This site on a Fic family protein from Pseudomonadota asks a binder to handle two kinds of chemistry at once. Its helices expose a nonpolar patch of proline, alanine and isoleucine, while charged and polar side chains surround the patch and fill a neighboring loop. Covering the nonpolar surface risks taking water away from polar groups that then need new partners.

Target sequence: MPRTQNWIGGSRPGNARFVPPPANAVGPALGDLERYIHHTEHTLPPLVRVALAHAQFETIHPFLDGNGRIGRLLIAMLLEAWEFVPEPLLYVSGYLKKHQRAYYDRLSAIRLDGDWEGWVSFFLEAVEAAADEAQGSIVAIAARIADDRKRVLELGTSTLATLRLFELLPTMPRITIDRAAQLLSVTPPTAAKAIQGLQAADVLRETTGRSRNQSFLYVSYVQLLVD

Starting nanobody (VHH) sequence: QVQLVESGGGLVQPGGSLRLSCAASGSDVSDLYLGWYRQAPGEQRESVASMLRDGSAFYADSVKGRFTISRDNAKNTVALQMNSLKPEDTAVYYCHAFEYYDDEDYDYWGQGTQVTVSS

This is the structural model for those sequences.
């Protein structure tokens, strides 16, 4: 279908950043987008299709508020639904938010100049950068875990429960005595000793400041996840 | 100081049942990790049942399905219902409470109650 991009073009220069299409055009345009997303035969590569679908959603602008956030969520959902990339560490939405000016300029160039090729190129750069960042994060995470495992093994106070708990932390980085006892199938005193061992190895840190109902976090690991 | 007093031990025939009870004082049982241990002659003390503060229970494989740990917060007691008893369950049974407070672990033990299963 030729383009909902023409509807974005409402008032032009000077005093409008973006004018959404008239309300009566939104329903048909969304129908066209839905058909495109669910189409089973495509001549374009999956990443190009995601780029086009995202830009079309932003062009249609179907909600009064939150279109940018919803449009960026659509990227993650399509990548997962089309099984194109491993989901956990690919964060294209974060790249677009970090480069927000270029992102809006590329979307505007579609509307003003029909520059779909510029948008697809920018989107593919965003995917590449997100993949590179995810790869770097995986390497940093693996290195941290390896260093910490070595420290845990070198402590003379480490028990089997200590080592078993350490190996669970990447999937459960916040832990309590109750939860450790459950996961390890050990008594609470044994779980407490395992946690104390990981504190001595500088792996776990108590985060609540309370005397009871304490919670322990693998701080260095979690920080690598959010960087 | 937490103190624990067991009761309910005795002599029972194979296949019989006993209910052990443990009265706690000095702290609320809801603040403690509760458990039962046993020690047969010539053996090391072993965990039989443990209870987390949310009431979740864990059991040694040798007693799973036959024993049930429970607590009564209003009476400040913990109990062990022992069904389908076997001669190998013969031991001194100890009530245990554990607390992790200010980065220190505290273990509290009762004096024990004898359970004898014999035909």
């Amino acid at each position: 279908m030729p383009r909902t991009q023409n509807w974005i073009g409402g008032s032009r220069p000077g005093n409008a950043r973006f004018v959404p299409p008239p309300a009566n055009a939104v329903g048909p345009a969304l129908g066209d987008l839905e058909r495109y997303i669910h189409h089973t035969e495509h001549t374009l590569p999956p990443l190009v299709r995601v780029a086009l679908a995202h830009a079309q959603f932003e062009t249609i602008h179907p909600f009064l508020d939150g279109n940018g956030r919803i449009g960026r969520l659509l990227i993650a959902m399509l990548l997962e639904a089309w099984e194109f990339v491993p989901e956990p560490l690919l964060y294209v939405s974060g790249y677009l938010k970090k480069h927000q000016r270029a992102y809006y300029d590329r979307l505007s160039a579609i509307r003003l100049d029909g520059d779909w090729e510029g948008w697809v190129s920018f989107f593919l750069e965003a995917v590449e950068a997100a993949a590179d960042e995810a790869q770097g994060s995986i390497v940093a995470i693996a290195a941290r875990i390896a260093d910490d495992r070595k420290r845990v093994l070198e402590l003379g106070t480490s028990t089997l429960a200590t080592l078993r708990l350490f190996e669970l932390l990447p999937t459960m980085p916040r832990i309590t005595i109750d939860r450790a006892a459950q996961l390890l199938s050990v008594t609470p005193p044994t779980a407490a000793k395992a946690i104390q061992g990981l504190q001595a190895a500088d792996v776990l840190r108590e985060t609540t400041g309370r005397s009871r109902n304490q919670s322990f976090l693998y701080v260095s690991y979690v920080q690598l996840l959010v960087d | 100081q937490v103190q624990l007093v067991e009761s309910g031990g005795g002599l029972v025939q194979p296949g019989g049942s006993l209910r052990l009870s443990c009265a706690a004082s000095g702290s609320d049982v809801s603040d403690l990790y509760l458990g039962w241990y046993r020690q047969a002659p010539g053996e090391q003390r072993e965990s039989v049942a443990s209870m987390l503060r949310d009431g979740s229970a864990f059991y040694a494989d040798s007693v799973k399905g036959r024993f049930t740990i429970s607590r009564d917060n209003a009476k400040n007691t913990v109990a062990l219902q022992m069904n389908s008893l076997k001669p190998e369950d013969t031991a001194v049974y100890y009530c245990h409470a554990f607390e992790y407070y200010d980065d220190e672990d505290y273990d509290y033990w009762g004096q024990g109650t004898q359970v004898t299963v014999s035909s």

All structures and binding effects here come from computed models, not measurements. Residues are numbered sequentially along each chain, without an antibody numbering scheme.

At the start, binder Y33 in CDR1 and H96, F98 and Y100 in CDR3 cover the patch formed by target I177, P188, P189 and A192. CDR2 lies against target D178 and Q182, and CDR3 also reaches the target loop around S211 and R212. Each variant is built from, and compared with, the best design so far, called the working design.

## Variant 1: D103G

With D103G, the predicted grip on the target tightens. Binder D103 in CDR3 hydrogen-bonds to target Q214, whereas glycine only grazes Q214 and Q196. Next door, binder D102 gains packing against target S211. Shedding a charge that is costly to desolvate, or freeing the backbone, may be worth more than the lost bond. The change is carried forward.

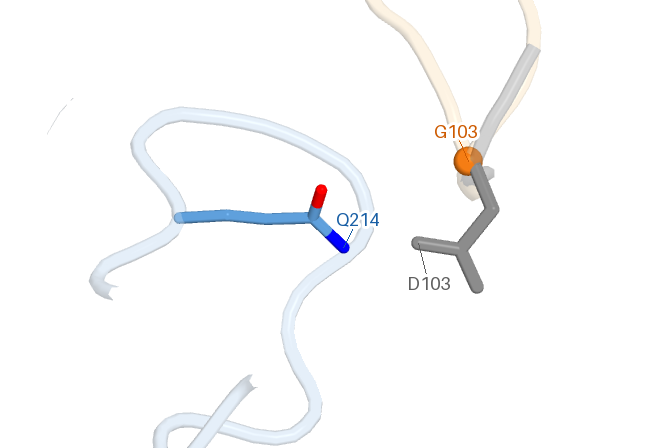
D103G beside target Q214, with the old side chain in gray, the new residue in orange and the target's residues in blue. These views use one predicted model apiece and draw its polar contacts as dashes; the description keeps to bonds found in a majority of the models.

## Variant 2: G103N

Modeling suggests that with G103N the binder roughly retains its affinity. Glycine's glancing contacts give way to a backbone hydrogen bond with target Q196. Asparagine is about the size of aspartate but neutral, and it tolerates some backbone angles typical of glycine, so the earlier gain probably reflects charge or conformation more than size. The working design keeps G103.

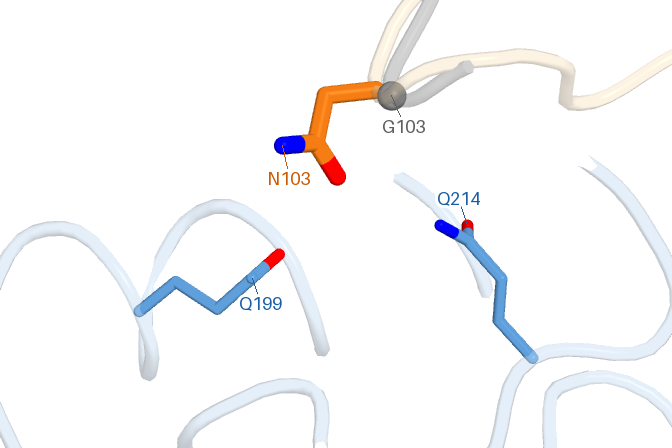
G103N with target Q199 and Q214.

## Variant 3: Y101L, D102L, D105E, D107V

Modeled together, Y101L, D102L, D105E and D107V appear to impair binding severely. In the working design's CDR3, Y101 rests on target S211 and R212, D102 hydrogen-bonds to target S211, D105 pairs with target K193 and Q196, and D107 brushes target P189. The variant cannot be placed reliably, so its contacts are unknown and no single change can be blamed. All four are dropped.

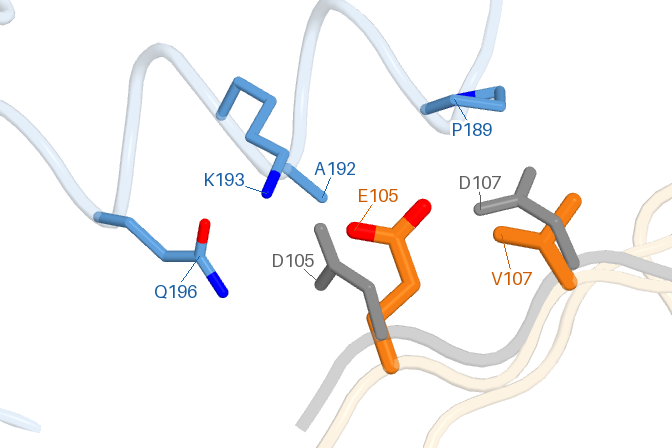
D105E and D107V laid onto the earlier design's pose, near target P189, A192, K193 and Q196.

## Variant 4: L52N, R53H, F98I, Y101L

The variant with L52N, R53H, F98I and Y101L is predicted to bind far less tightly than the working design. Beforehand, binder L52 and R53 in CDR2 meet target D178 through packing and a salt bridge, F98 covers the target's prolines, and Y101 lies along its loop. No dependable pose emerges afterward. Y101L also appears in variant 3, but neither variant isolates it. The working design stands.

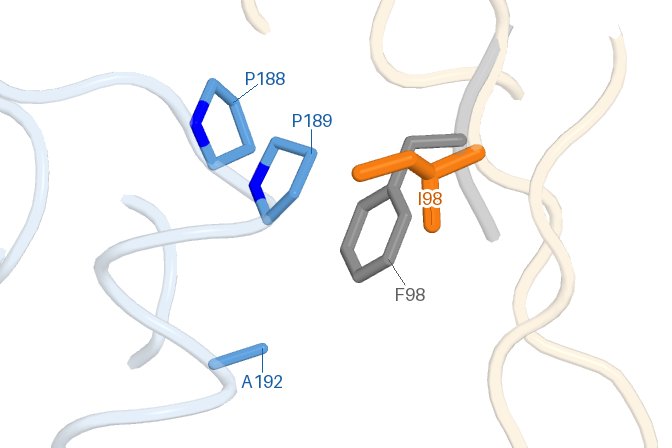
F98I laid onto the earlier design's pose, with target P188, P189 and A192.

## Variant 5: E99D

Following E99D, predicted affinity increases. Both acids at this CDR3 position form a salt bridge with target R212, but aspartate is one methylene shorter. Binder D31 also gains packing against R212. The shorter side chain may hold the arginine in a better position, with less flexibility to lose on binding. D99 joins the working design.

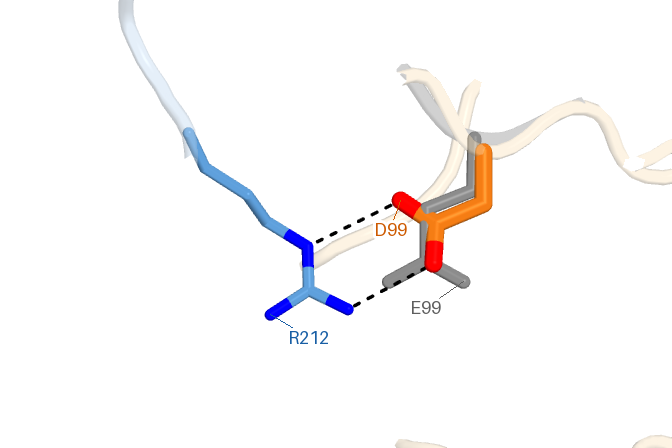
E99D with target R212.

## Variant 6: V29I, F58R, D102Y, D105G

With V29I, F58R, D102Y and D105G, the modeled grip tightens. Position 29 in CDR1 has no lasting target contact in either form. In CDR2, F58 lies against target V186 and T187, while R58 rests on target S185 and hydrogen-bonds to its backbone. Binder R53 gains a backbone hydrogen bond with target D178.

In CDR3, Y102 loses aspartate's side-chain bond to target S211 but keeps the packing and the backbone-to-backbone bond, which needs no particular side chain. G105 gives up a hydrogen bond to target Q196. Removing two acids may make this loop easier to bury, although the gain can be credited only to the set. All four are kept.

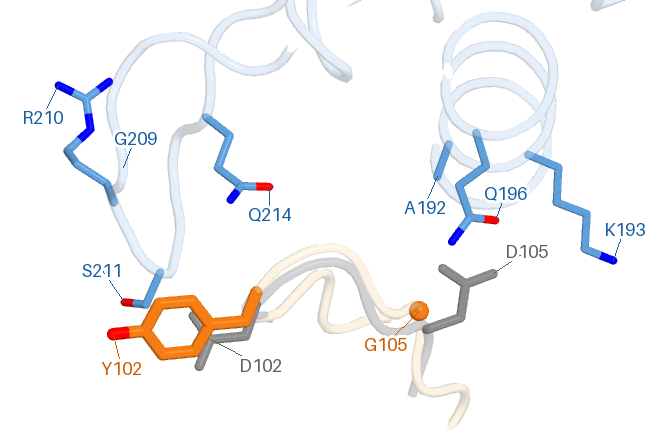
D102Y and D105G with target residues including K193, Q196, S211 and Q214.

## Variant 7: F98R

Modeling suggests that F98R costs the binder much of its affinity. The F98 ring in CDR3 lies on target P188, P189 and A192, and the arginine variant has no reliable placement. Aromatic faces pack well against proline rings, whereas arginine would probably bury its charge on a surface that offers it little compensation. F98 stays.

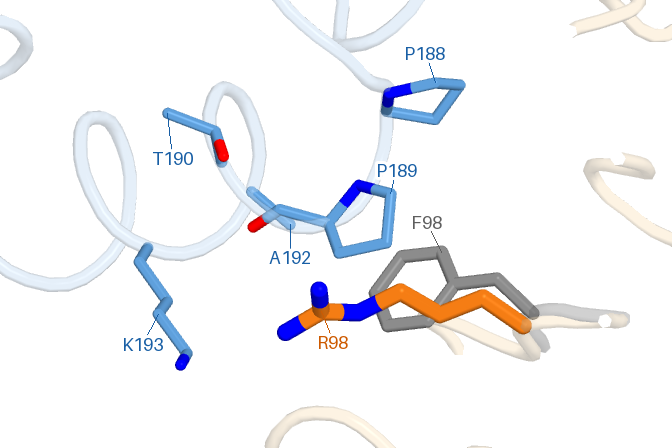
F98R laid onto the earlier design's pose, with target P188, P189, T190, A192 and K193.

## Variant 8: R53Y

In the model, R53Y appears to leave binding about the same. This CDR2 position keeps its backbone hydrogen bond with target D178 and trades a hydrogen bond to target N213 for packing against it. Binder D54 also comes close to the like-charged D178. The preserved backbone contact may explain why such a different side chain is tolerated. The working design keeps R53.

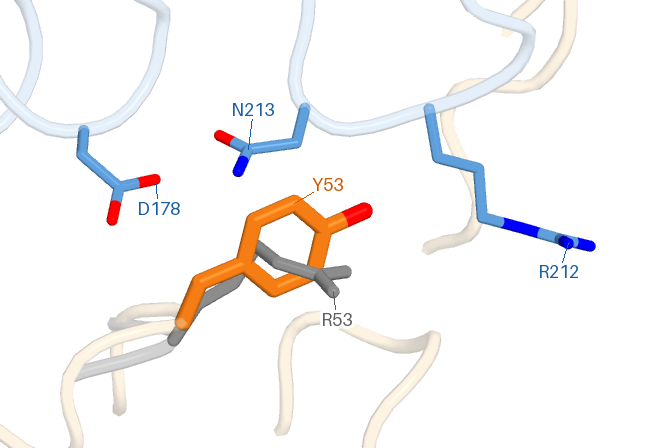
R53Y with target D178, R212 and N213.

## Variant 9: G103T

The G103T variant is expected to bind far less tightly. In the working design, G103 now makes a backbone hydrogen bond with target Q196, but with threonine the pose becomes uncertain. Since asparagine is tolerated here in an earlier background, having a side chain is unlikely to be the whole problem. Threonine branches at its beta carbon and may resist the bend that CDR3 needs. The change is dropped.

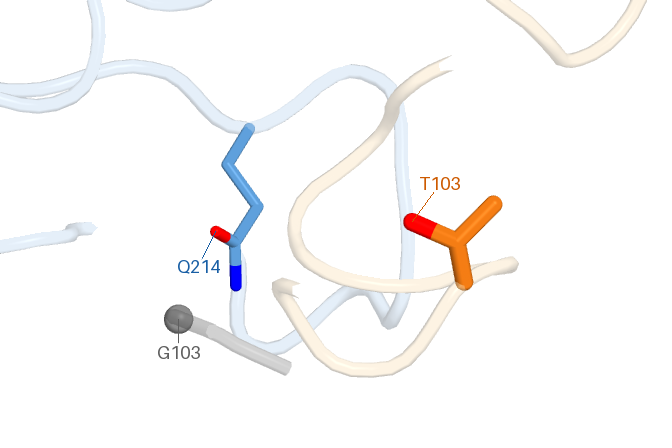
G103T laid onto the earlier design's pose, beside target Q214.

## Variant 10: L52R

After L52R, computed affinity decreases. Like leucine, arginine at this CDR2 position packs against target D178 and Q182, and it forms no salt bridge despite the nearby acid. Binder S50 gains contact with target T187, but binder Y33 loses its packing on D178. Binder D54 gains a backbone hydrogen bond with D178 while bringing the two negative charges close. The longer side chain may be unsettling its neighbors, and L52 is retained.

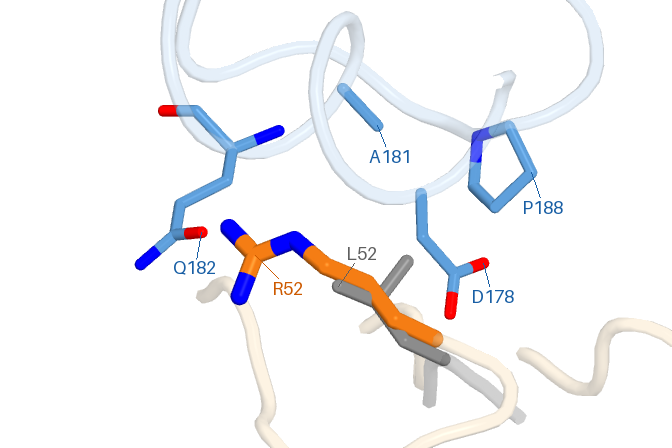
L52R with target D178, A181, Q182 and P188.

## Variant 11: F98I

With F98I alone, the predicted grip loosens sharply. Phenylalanine covers target P188, P189 and A192, while the isoleucine variant yields no trustworthy pose. This change could be enough to explain variant 4, though it does not clear the others there. Since both a charged and a nonpolar replacement fare badly, the patch seems to need a broad, flat ring. F98 remains.

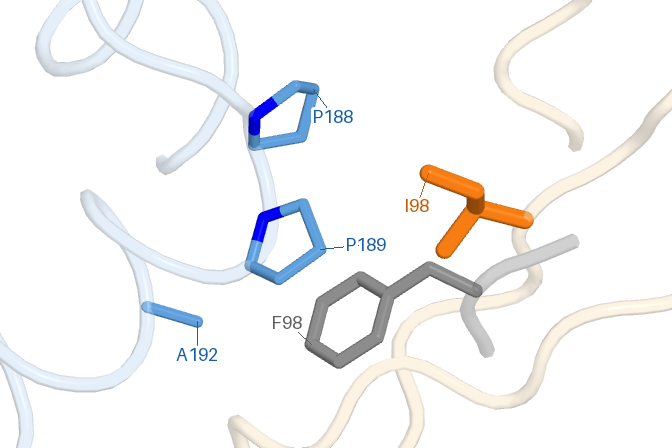
F98I with target P188, P189 and A192.

## Variant 12: Y33A

Modeling suggests that Y33A brings a large loss of affinity. In CDR1, tyrosine packs against target I177, D178 and P188 and hydrogen-bonds to D178. Alanine reaches only P188, and a regained salt bridge from binder R53 to D178 does not compensate. A ring tipped with a hydroxyl seems well suited to this boundary between nonpolar and charged surface. Y33 is kept.

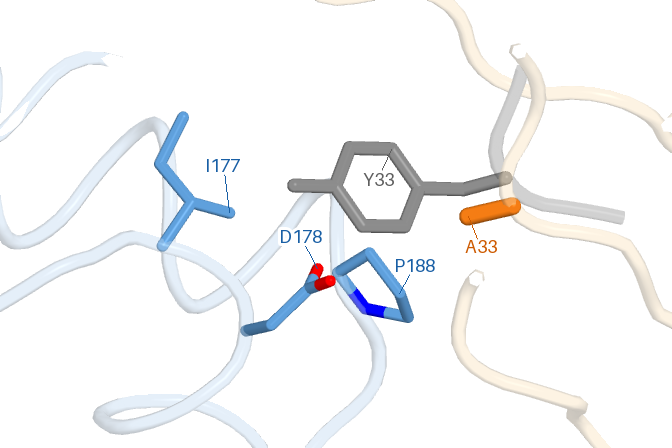
Y33A with target I177, D178 and P188.

## Variant 13: D31E

When D31E is modeled, binding appears essentially unaffected. Binder D31 in CDR1 packs against target R212, which the longer glutamate only skims. Meanwhile, binder R53 exchanges its backbone hydrogen bond with target D178 for a salt bridge. Either the packing at position 31 matters little or these shifts offset each other. The working design keeps D31.

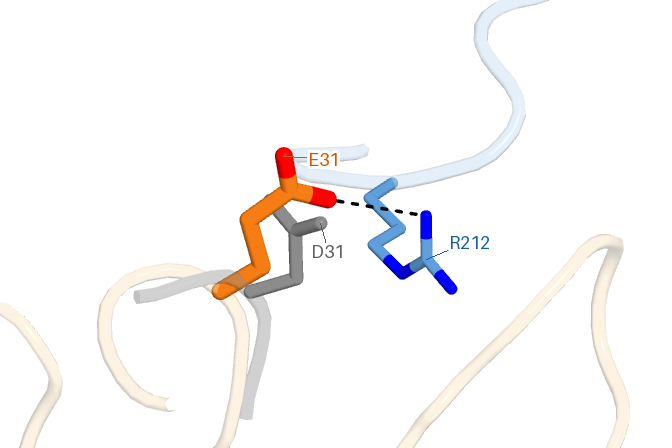
D31E with target R212.

## Variant 14: D31S, R53S, Y101F, E104I

With D31S, R53S, Y101F and E104I, the complex is predicted to hold together less tightly. Binder S31 still packs on target R212, F101 still lies on target S211 and R212, and position 104 still only grazes target Q196. Binder S53 keeps the backbone bond with target D178 and adds another hydrogen bond to it, but loses the one to target N213.

Elsewhere, binder L52 gains contact with target P188, and binder D54 approaches D178. Repulsion between these acids could contribute, yet variant 8 tolerates a similar approach, so the contacts do not clearly explain the loss. None of the changes is kept.

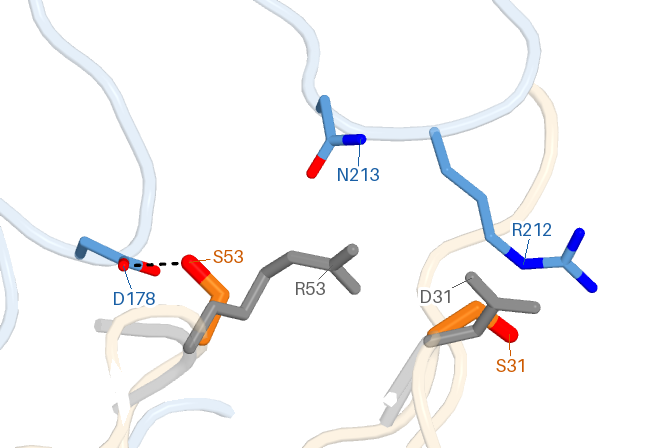
R53S and D31S with target D178, R212 and N213.

## Variant 15: R58F

Following R58F, predicted affinity is roughly maintained. Restoring the original CDR2 residue removes the hydrogen bond and packing with target S185, leaving only a light touch on target A181. Binder R53 again swaps its backbone bond with target D178 for a salt bridge. The reversal suggests that R58 is not the main source of the gain in variant 6, despite its visible hydrogen bond. The working design keeps R58.

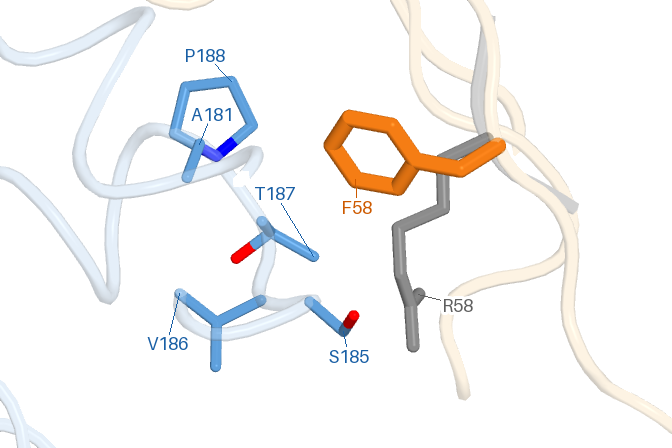
R58F with target A181, S185, V186, T187 and P188.

## What the target wants

The best design overall is variant 6, which carries V29I, F58R, E99D, D102Y, D103G and D105G relative to the start. It is predicted to bind far better than the starting nanobody, and its interface is modeled with confidence.

Final sequence: QVQLVESGGGLVQPGGSLRLSCAASGSDISDLYLGWYRQAPGEQRESVASMLRDGSARYADSVKGRFTISRDNAKNTVALQMNSLKPEDTAVYYCHAFDYYYGEGYDYWGQGTQVTVSS

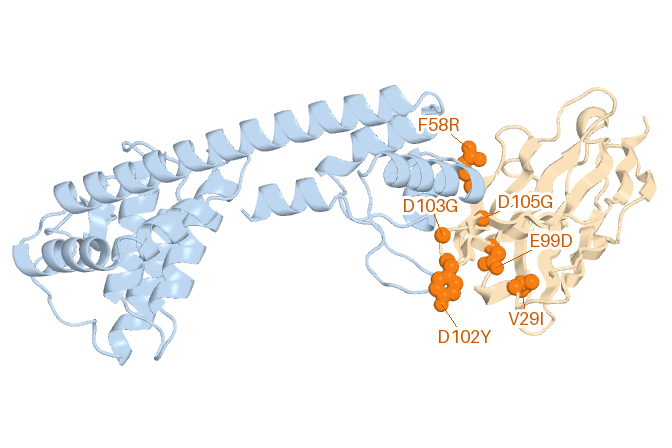
The final complex, with the target in pale blue, the binder in pale orange and the side chains that differ from the start as orange spheres.

The predictions favor aromatic cover for the target's nonpolar patch. The clearest cases are binder F98 over target P188, P189 and A192, and binder Y33 across target I177, D178 and P188. Binder H96 and Y100 extend this cover, although neither is varied.

At the target's loop, the models prefer the short acid D99 opposite target R212. Binder position 102 pairs with the backbone of target S211 as either aspartate or tyrosine. Keeping a ring at binder position 101 is prudent, though it is never tested alone. At binder position 103, glycine or asparagine is favored over aspartate. There is more latitude at binder positions 31, 53 and 58, which accept glutamate, tyrosine and phenylalanine, respectively.

The binder changes that the predictions argue against are replacing the F98 ring with a charged or aliphatic side chain, trimming Y33 to alanine, placing threonine at 103, and exchanging L52 for arginine beside target D178.